Client: The target is eukaryotic translation initiation factor 4C, from Bilateria, and the binder is a nanobody. What is the site like?

Target sequence: MPKNKGKGGKNRRRGKNENESEKRELVFKEDGQEYAQVIKMLGNGRLEAMCFDGTKRLCHIRGKLRKKVWINTSDIILVGLRDYQDNKADVILKYNADEARSLKAYGELPEHDETVTLGDED

Starting nanobody: QVQLVETGGGSVQAGDSLTLSCAASERTSNIVSIGWYRQVPGKEREPVAALYLSGGVTNYADSVEGRFTISRDNAKNTMYLRMSSLKPEDTAVYYCAAEIQVELFVTETYWGQGTQVTVSS

Modelled complex:
Amino acid sequence: MPKNKGKGGKNRRRGKNENESEKRELVFKEDGQEYAQVIKMLGNGRLEAMCFDGTKRLCHIRGKLRKKVWINTSDIILVGLRDYQDNKADVILKYNADEARSLKAYGELPEHDETVTLGDED
Amino acid sequence: QVQLVETGGGSVQAGDSLTLSCAASERTSNIVSIGWYRQVPGKEREPVAALYLSGGVTNYADSVEGRFTISRDNAKNTMYLRMSSLKPEDTAVYYCAAEIQVELFVTETYWGQGTQVTVSS
Repeated sequence: MPKNKGKGGKNRRRGKNENESEKRELVFKEDGQEYAQVIKMLGNGRLEAMCFDGTKRLCHIRGKLRKKVWINTSDIILVGLRDYQDNKADVILKYNADEARSLKAYGELPEHDETVTLGDED
Repeated sequence: QVQLVETGGGSVQAGDSLTLSCAASERTSNIVSIGWYRQVPGKEREPVAALYLSGGVTNYADSVEGRFTISRDNAKNTMYLRMSSLKPEDTAVYYCAAEIQVELFVTETYWGQGTQVTVSS
């Protein structure tokens, strides 16, 4: 909560709780990486994702990541692009709900469907 | 908020079968996946089985492949894990989970409270 976070900014010794900022460090994309939304799970550690550079890619989920969390349709992920296979990528991490909201707030992801603002729907 | 309630846990002998149920408190069309995890005290929780509702794709942990089956009954808003040929190493607390899209680009995972499965040999 915004008011509590302002109050809790000086509580570093108790800052191991979920409200402290360093516990939730947001990872931004770097060169050779892209944000993507999962479109379809393909099984065997593979998925199809729409990367926000406009390219649909086949992505591989490393076994250690698969052991900790299931990645599903609609999840926002960070992928590492491959030098010579632009239609393929490797999943680096899955963003949780709070991280996805933060990415939206920073302008890294679209905030809403732009077609609605033009009034061309029924 | 959707709530998940597991039932069907208990104590059985090695080689027996057991079916876990997970009932959702309300029907929702925003579920993107359902799944089962398990946790042995002192270890990390691990995925066991998942059902991705788009396309009906299933995925299983290697240790349960061929013995466990995940399924869903849409009419009852209930999902199941049928566990056969149970082994002592299947002893754990089993949690059901649902991943729900709550906003554009935002999904949340909802967890049940867990049900104990104990396999004696």

Consultant: It spans strands, loops and helices, mixing hydrophobic and charged side chains. Every structure and outcome here is a computed prediction, with no laboratory measurement behind it. Numbering runs sequentially along each chain, without an antibody scheme.

Client: The first trial is N59→F/L104→F. Binder N59 rests on target W70, while binder L104 touches target H112 and makes a backbone hydrogen bond to target K104. True or false: predicted binding weakens?

Consultant: True, by a large margin. The variant has no reliable pose. Either new ring may crowd its neighbours, but the paired edits cannot be separated.

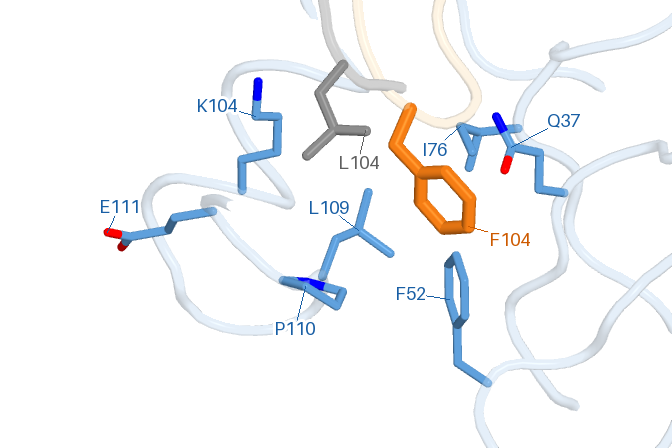
L104→F near target K104 and P110, overlaid on the earlier pose, with the old side chain gray, the new one orange and target residues blue. Throughout, dashed lines are the polar contacts of just the one model drawn; the text counts only contacts that most of the models share.

Client: In CDR3, E99 hydrogen-bonds to target N72 and forms a salt bridge with K94, near D75. Binder F105 nestles among target Q37, F52, I76, L109 and P110. Does E99→K/F105→S hurt?

Consultant: Yes, predicted binding suffers badly, and no convincing complex forms. Lysine would repel target K94, and serine would leave a largely hydrophobic pocket unfilled. Either could be responsible.

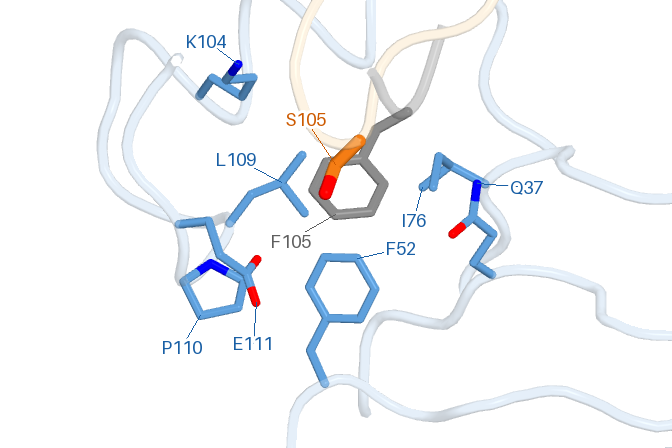
F105→S among target Q37, F52, I76 and P110.

Client: Binder A50 touches target W70, and binder T107 touches target S74 and hydrogen-bonds to D75. How does A50→F/T107→V alter recognition?

Consultant: Predicted recognition is about the same, so the starting design stays. F50 still meets target W70, and V107 keeps target S74 but has no hydroxyl for D75. That bond seems dispensable, unless the new ring compensates.

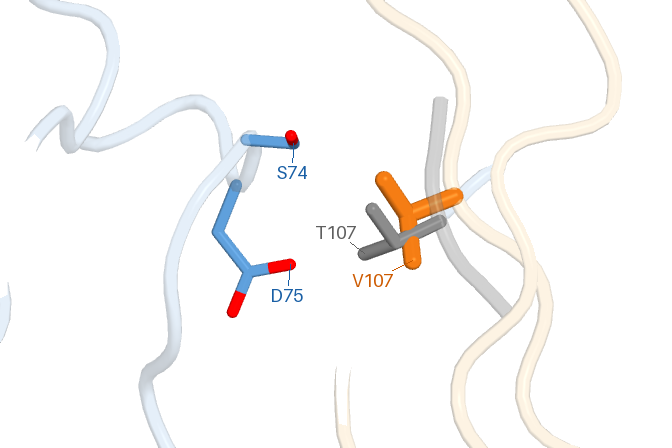
T107→V beside target S74 and D75.

Client: Take F105→E/E108→G. F105 occupies that pocket, and binder E108 touches target A97 and pairs with R101. Does this tend to improve or spoil binding?

Consultant: It is predicted to spoil it severely, leaving the pose uncertain. Burying a carboxylate among hydrophobic groups is costly, and glycine gives up a salt bridge, so both are plausible causes.

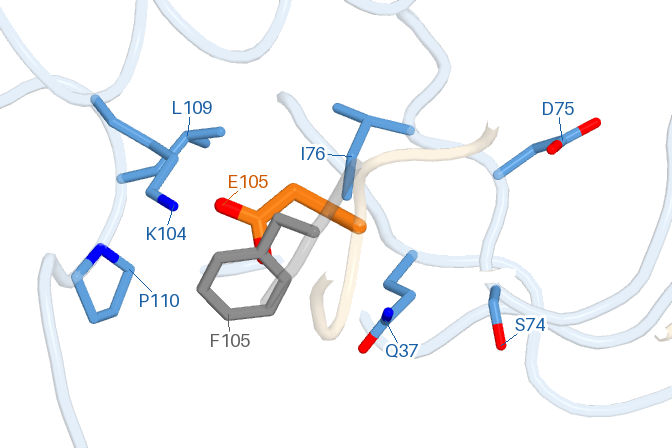
F105→E near target Q37, I76 and L109, overlaid on the earlier pose.

Client: L104 bonds to target K104 through its backbone, and binder V106 lies against target A97 and R101. Is L104→P/V106→I stronger or weaker than the running best?

Consultant: Weaker, the prediction says, with no dependable pose. Proline lacks a backbone NH and restricts the loop, which may disturb that bond. Isoleucine's extra bulk could also matter.

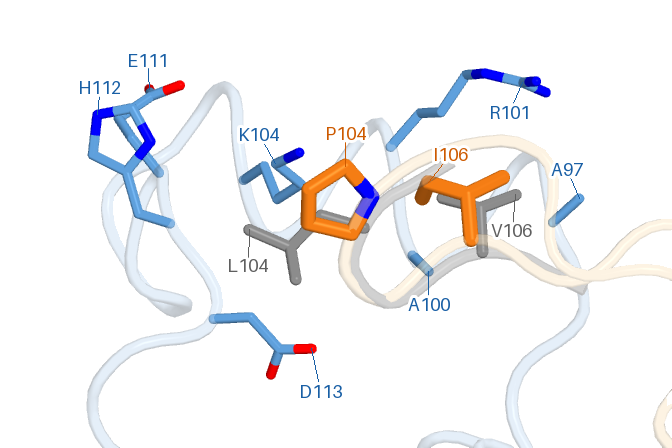
L104→P/V106→I near target A97, R101, K104 and H112.

Client: Should F105→M/T107→R go into affinity maturation? It changes the ring in the pocket and the threonine beside target S74 and D75.

Consultant: No, expected binding falls sharply and the placement is unresolved. Arginine might seem a partner for target D75, but it may be too long here, and flexible methionine may fill the pocket poorly.

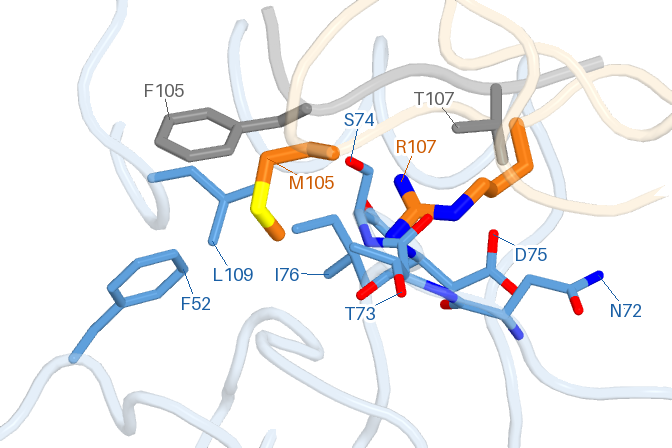
F105→M/T107→R near target F52, S74, D75 and I76, overlaid on the earlier pose.

Client: L104→P/F105→Y changes the neighbours that contact target K104 and the pocket. True or false: the variant is predicted to bind less tightly?

Consultant: True, and its pose is unreliable. Both proline variants lose, which casts suspicion on proline without isolating it. Tyrosine's hydroxyl may also be unwelcome in the pocket.

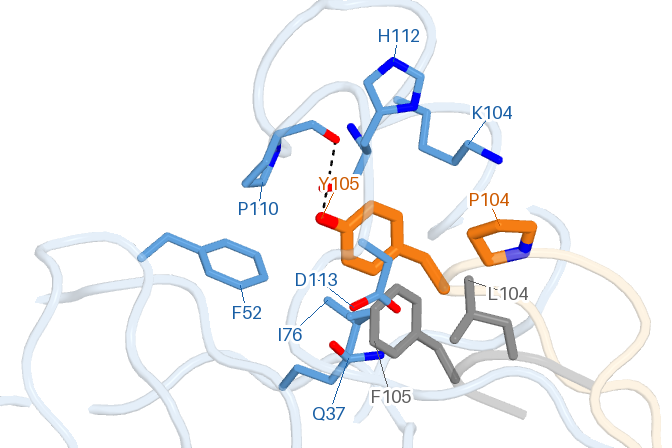
L104→P/F105→Y near target F52, I76, K104 and H112.

Client: Binder V106 and E108 both touch target A97 and R101. Does V106→T/E108→S hurt?

Consultant: Yes, heavily in the prediction, with no credible pose. Threonine makes a hydrophobic contact more polar, and serine drops the charge facing target R101. Both trials removing E108 fare badly, suggesting its salt bridge matters, though each includes another edit.

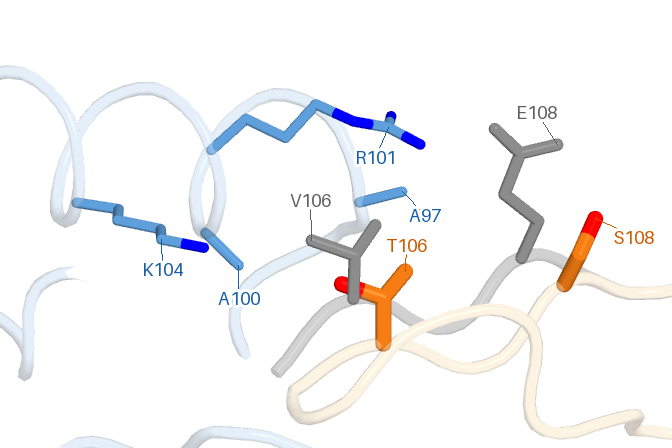
V106→T/E108→S beside target A97 and R101.

Client: Binder E103 forms salt bridges with target R101 and K104, and T107 contacts target S74 and D75. How does E103→I/T107→S alter recognition?

Consultant: Predicted recognition worsens greatly, and no pose is trustworthy. Since valine is tolerated at 107 in an earlier pair, I suspect the lost charge at 103 more, but serine is not cleared.

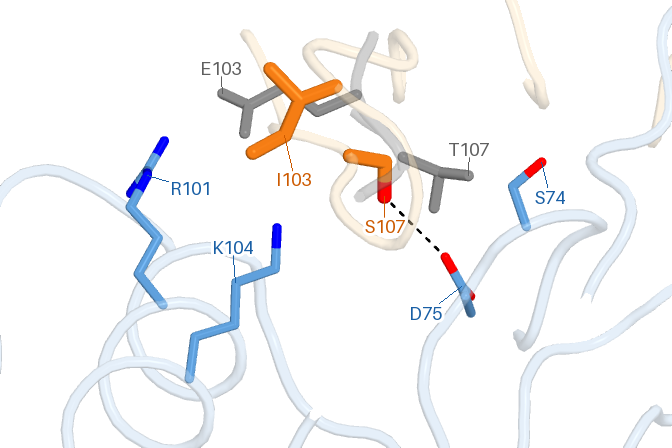
E103→I/T107→S near target R101, K104, S74 and D75.

Client: Binder Y52, in CDR2, leans on target M41 and N72, while binder V102 only grazes target R101. Does Y52→T/V102→W tend to improve or spoil binding?

Consultant: Neither, as modelled, so it is not kept. T52 hydrogen-bonds to target N72, and W102 finds no lasting partner. Binder A49 gains a backbone bond to target W70, while binder E99 loses its hold on target N72. These shifts may cancel.

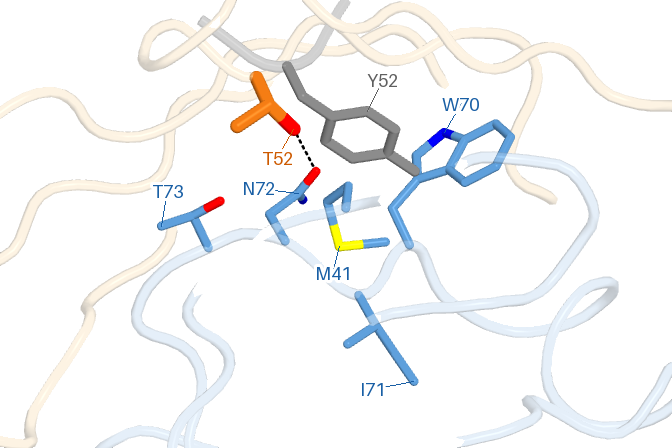
Y52→T near target M41, N72 and T73.

Client: A50→S/Y52→W changes the residues against target W70, M41 and N72. Stronger or weaker?

Consultant: Much weaker by prediction, without a settled pose. Tryptophan may be too bulky beside target N72, or serine too polar against the ring of target W70.

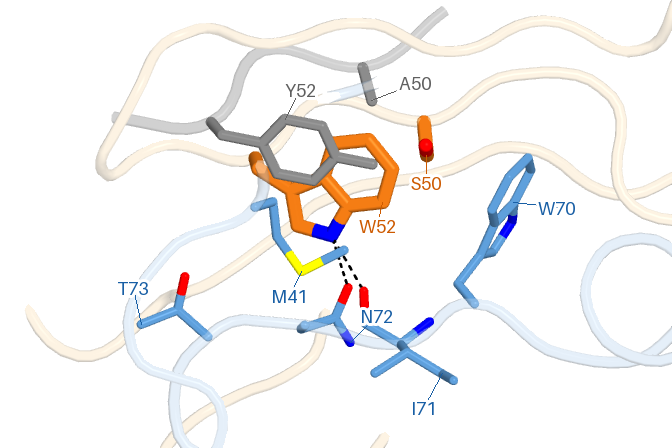
A50→S/Y52→W near target M41, W70 and N72.

Client: Binder V32 only skims target N72, T73 and S74, and binder V57 skims target M41 and G43. Should V32→S/V57→L go forward?

Consultant: Yes, predicted binding improves, and this becomes the running best. L57 now sits against target M41, L42 and G43, while S32 just brushes target T73. Binder T107 loses its contacts with target S74 and D75. Leucine's longer reach is a plausible reason for the gain, though serine may contribute.

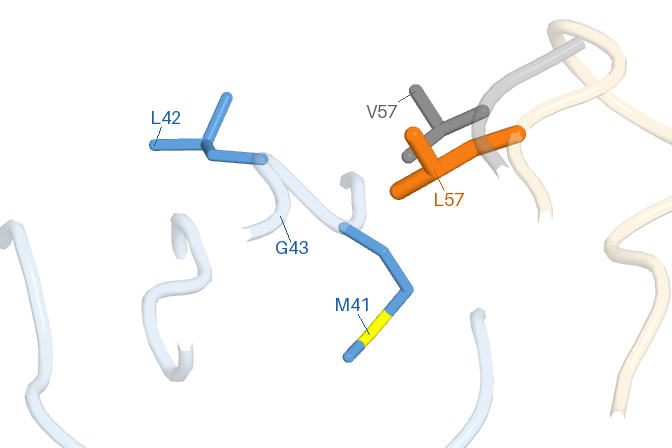
V57→L beside target M41, L42 and G43.

Client: On that design, L57→W/F105→E replaces the leucine on target M41, L42 and G43 and the ring in the pocket. True or false: predicted binding weakens?

Consultant: True, drastically, and the complex has no clear arrangement. Glutamate in the pocket is again suspect, so this says little about tryptophan at 57.

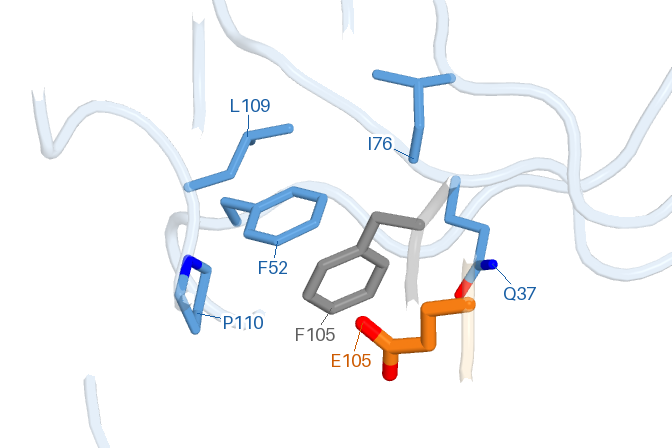
F105→E among target Q37, F52, I76 and P110, overlaid on the earlier pose.

Client: Binder I31 has no stable target contact. Y52 touches target M41 and N72, and here bonds to the backbone of I71. Does I31→L/Y52→T hurt?

Consultant: No, it is predicted to help, and both edits join the running best. T52 touches target M41 and hydrogen-bonds to N72, while L31 makes no steady contact. Binder Q101 loses its bond to target S74, E99 its packing on target N72, and E108 nears the like-charged target D98. A compact polar residue may suit 52, but Y52→T gives no gain in its earlier pairing, and the contacts do not explain the difference.

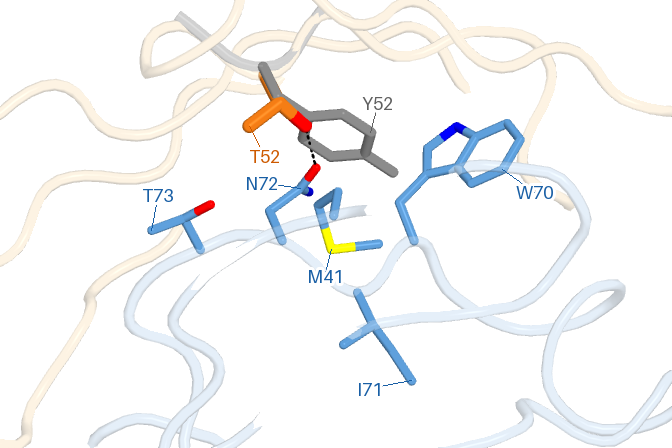
Y52→T near target M41, I71 and N72.

Client: L104 now touches target H112 and D113, besides bonding to K104, and F105 contacts target Q37, F52, I76 and P110. How does L104→V/F105→L alter recognition?

Consultant: It is essentially unchanged in the prediction, so the running best stands. V104 keeps the backbone bond but loses target H112 and D113. L105 retains target F52, I76 and P110. Apparently the pocket can accept a branched hydrophobic side chain in place of a ring.

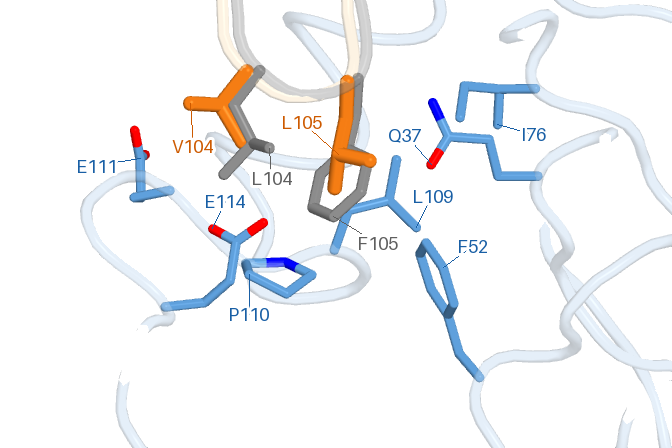
L104→V/F105→L near target F52, I76 and P110.

Client: Binder N30 has no regular partner on the target, and T52 touches target M41 and bonds to N72. Does N30→G/T52→Q tend to improve or spoil binding?

Consultant: It improves predicted binding greatly and becomes the running best. Q52 lies against target M41 and N72 and hydrogen-bonds to N72 and to both the side chain and backbone of T73. Its longer arm and amide, which can donate and accept bonds, probably suit this polar loop. G30 has no steady contact, but could help by letting CDR1 bend.

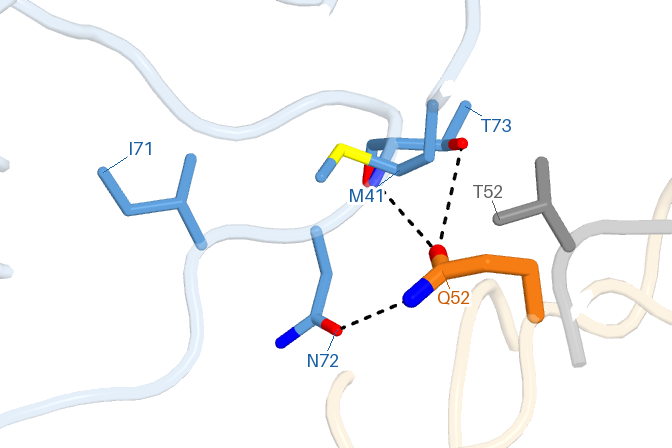
T52→Q beside target M41, N72 and T73.

Client: Binder S32 now hydrogen-bonds to target S74 and the backbone of T73, while L104 still contacts target K104, H112 and D113. Is S32→Y/L104→Y stronger or weaker?

Consultant: Far weaker, as computed, with no secure pose. Tyrosine probably cannot reproduce serine's close bonds. Both trials with a ring at 104 also lose, though neither isolates it.

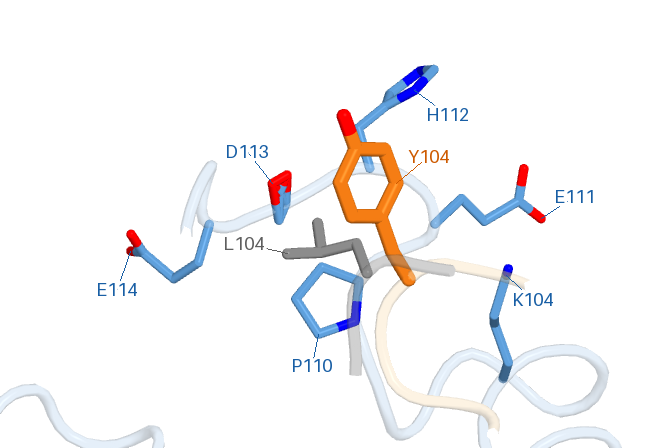
L104→Y near target K104, H112 and D113.

Client: Which design is best overall, and what does this target want?

Consultant: The best carries N30→G/I31→L/V32→S/Y52→Q/V57→L. It is predicted to bind far better than the start, with a confidently modelled interface.

Final nanobody: QVQLVETGGGSVQAGDSLTLSCAASERTSGLSSIGWYRQVPGKEREPVAALQLSGGLTNYADSVEGRFTISRDNAKNTMYLRMSSLKPEDTAVYYCAAEIQVELFVTETYWGQGTQVTVSS

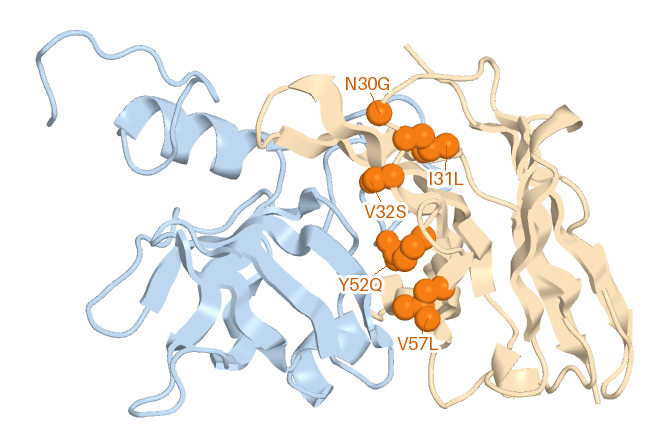
The whole final complex, with the target pale blue, the binder pale orange and side chains that differ from the start as orange spheres.

Consultant: The predictions favor keeping the binder's CDR3. Position 105 suits phenylalanine or leucine against target F52, I76 and P110. Binder E103 and E108 face the basic helix carrying target R101 and K104, and E99 pairs with target K94. Position 104 suits leucine or valine with its backbone bond intact, and V106 covers target A97. Position 107 appears able to do without its hydroxyl.

Elsewhere, they favor glutamine at binder 52 and serines at 32 and 33, bonding to target N72, T73 and S74, plus leucine at 57 against target M41 and L42. Binder Y37, P47, A50 and N59 surround target W70.

They disfavor polar or charged residues at 105, losing those glutamates, proline or rings at 104, and possibly bulky rings at 32 or tryptophan at 52. Every trial pairs two edits, so each single-position preference remains an inference.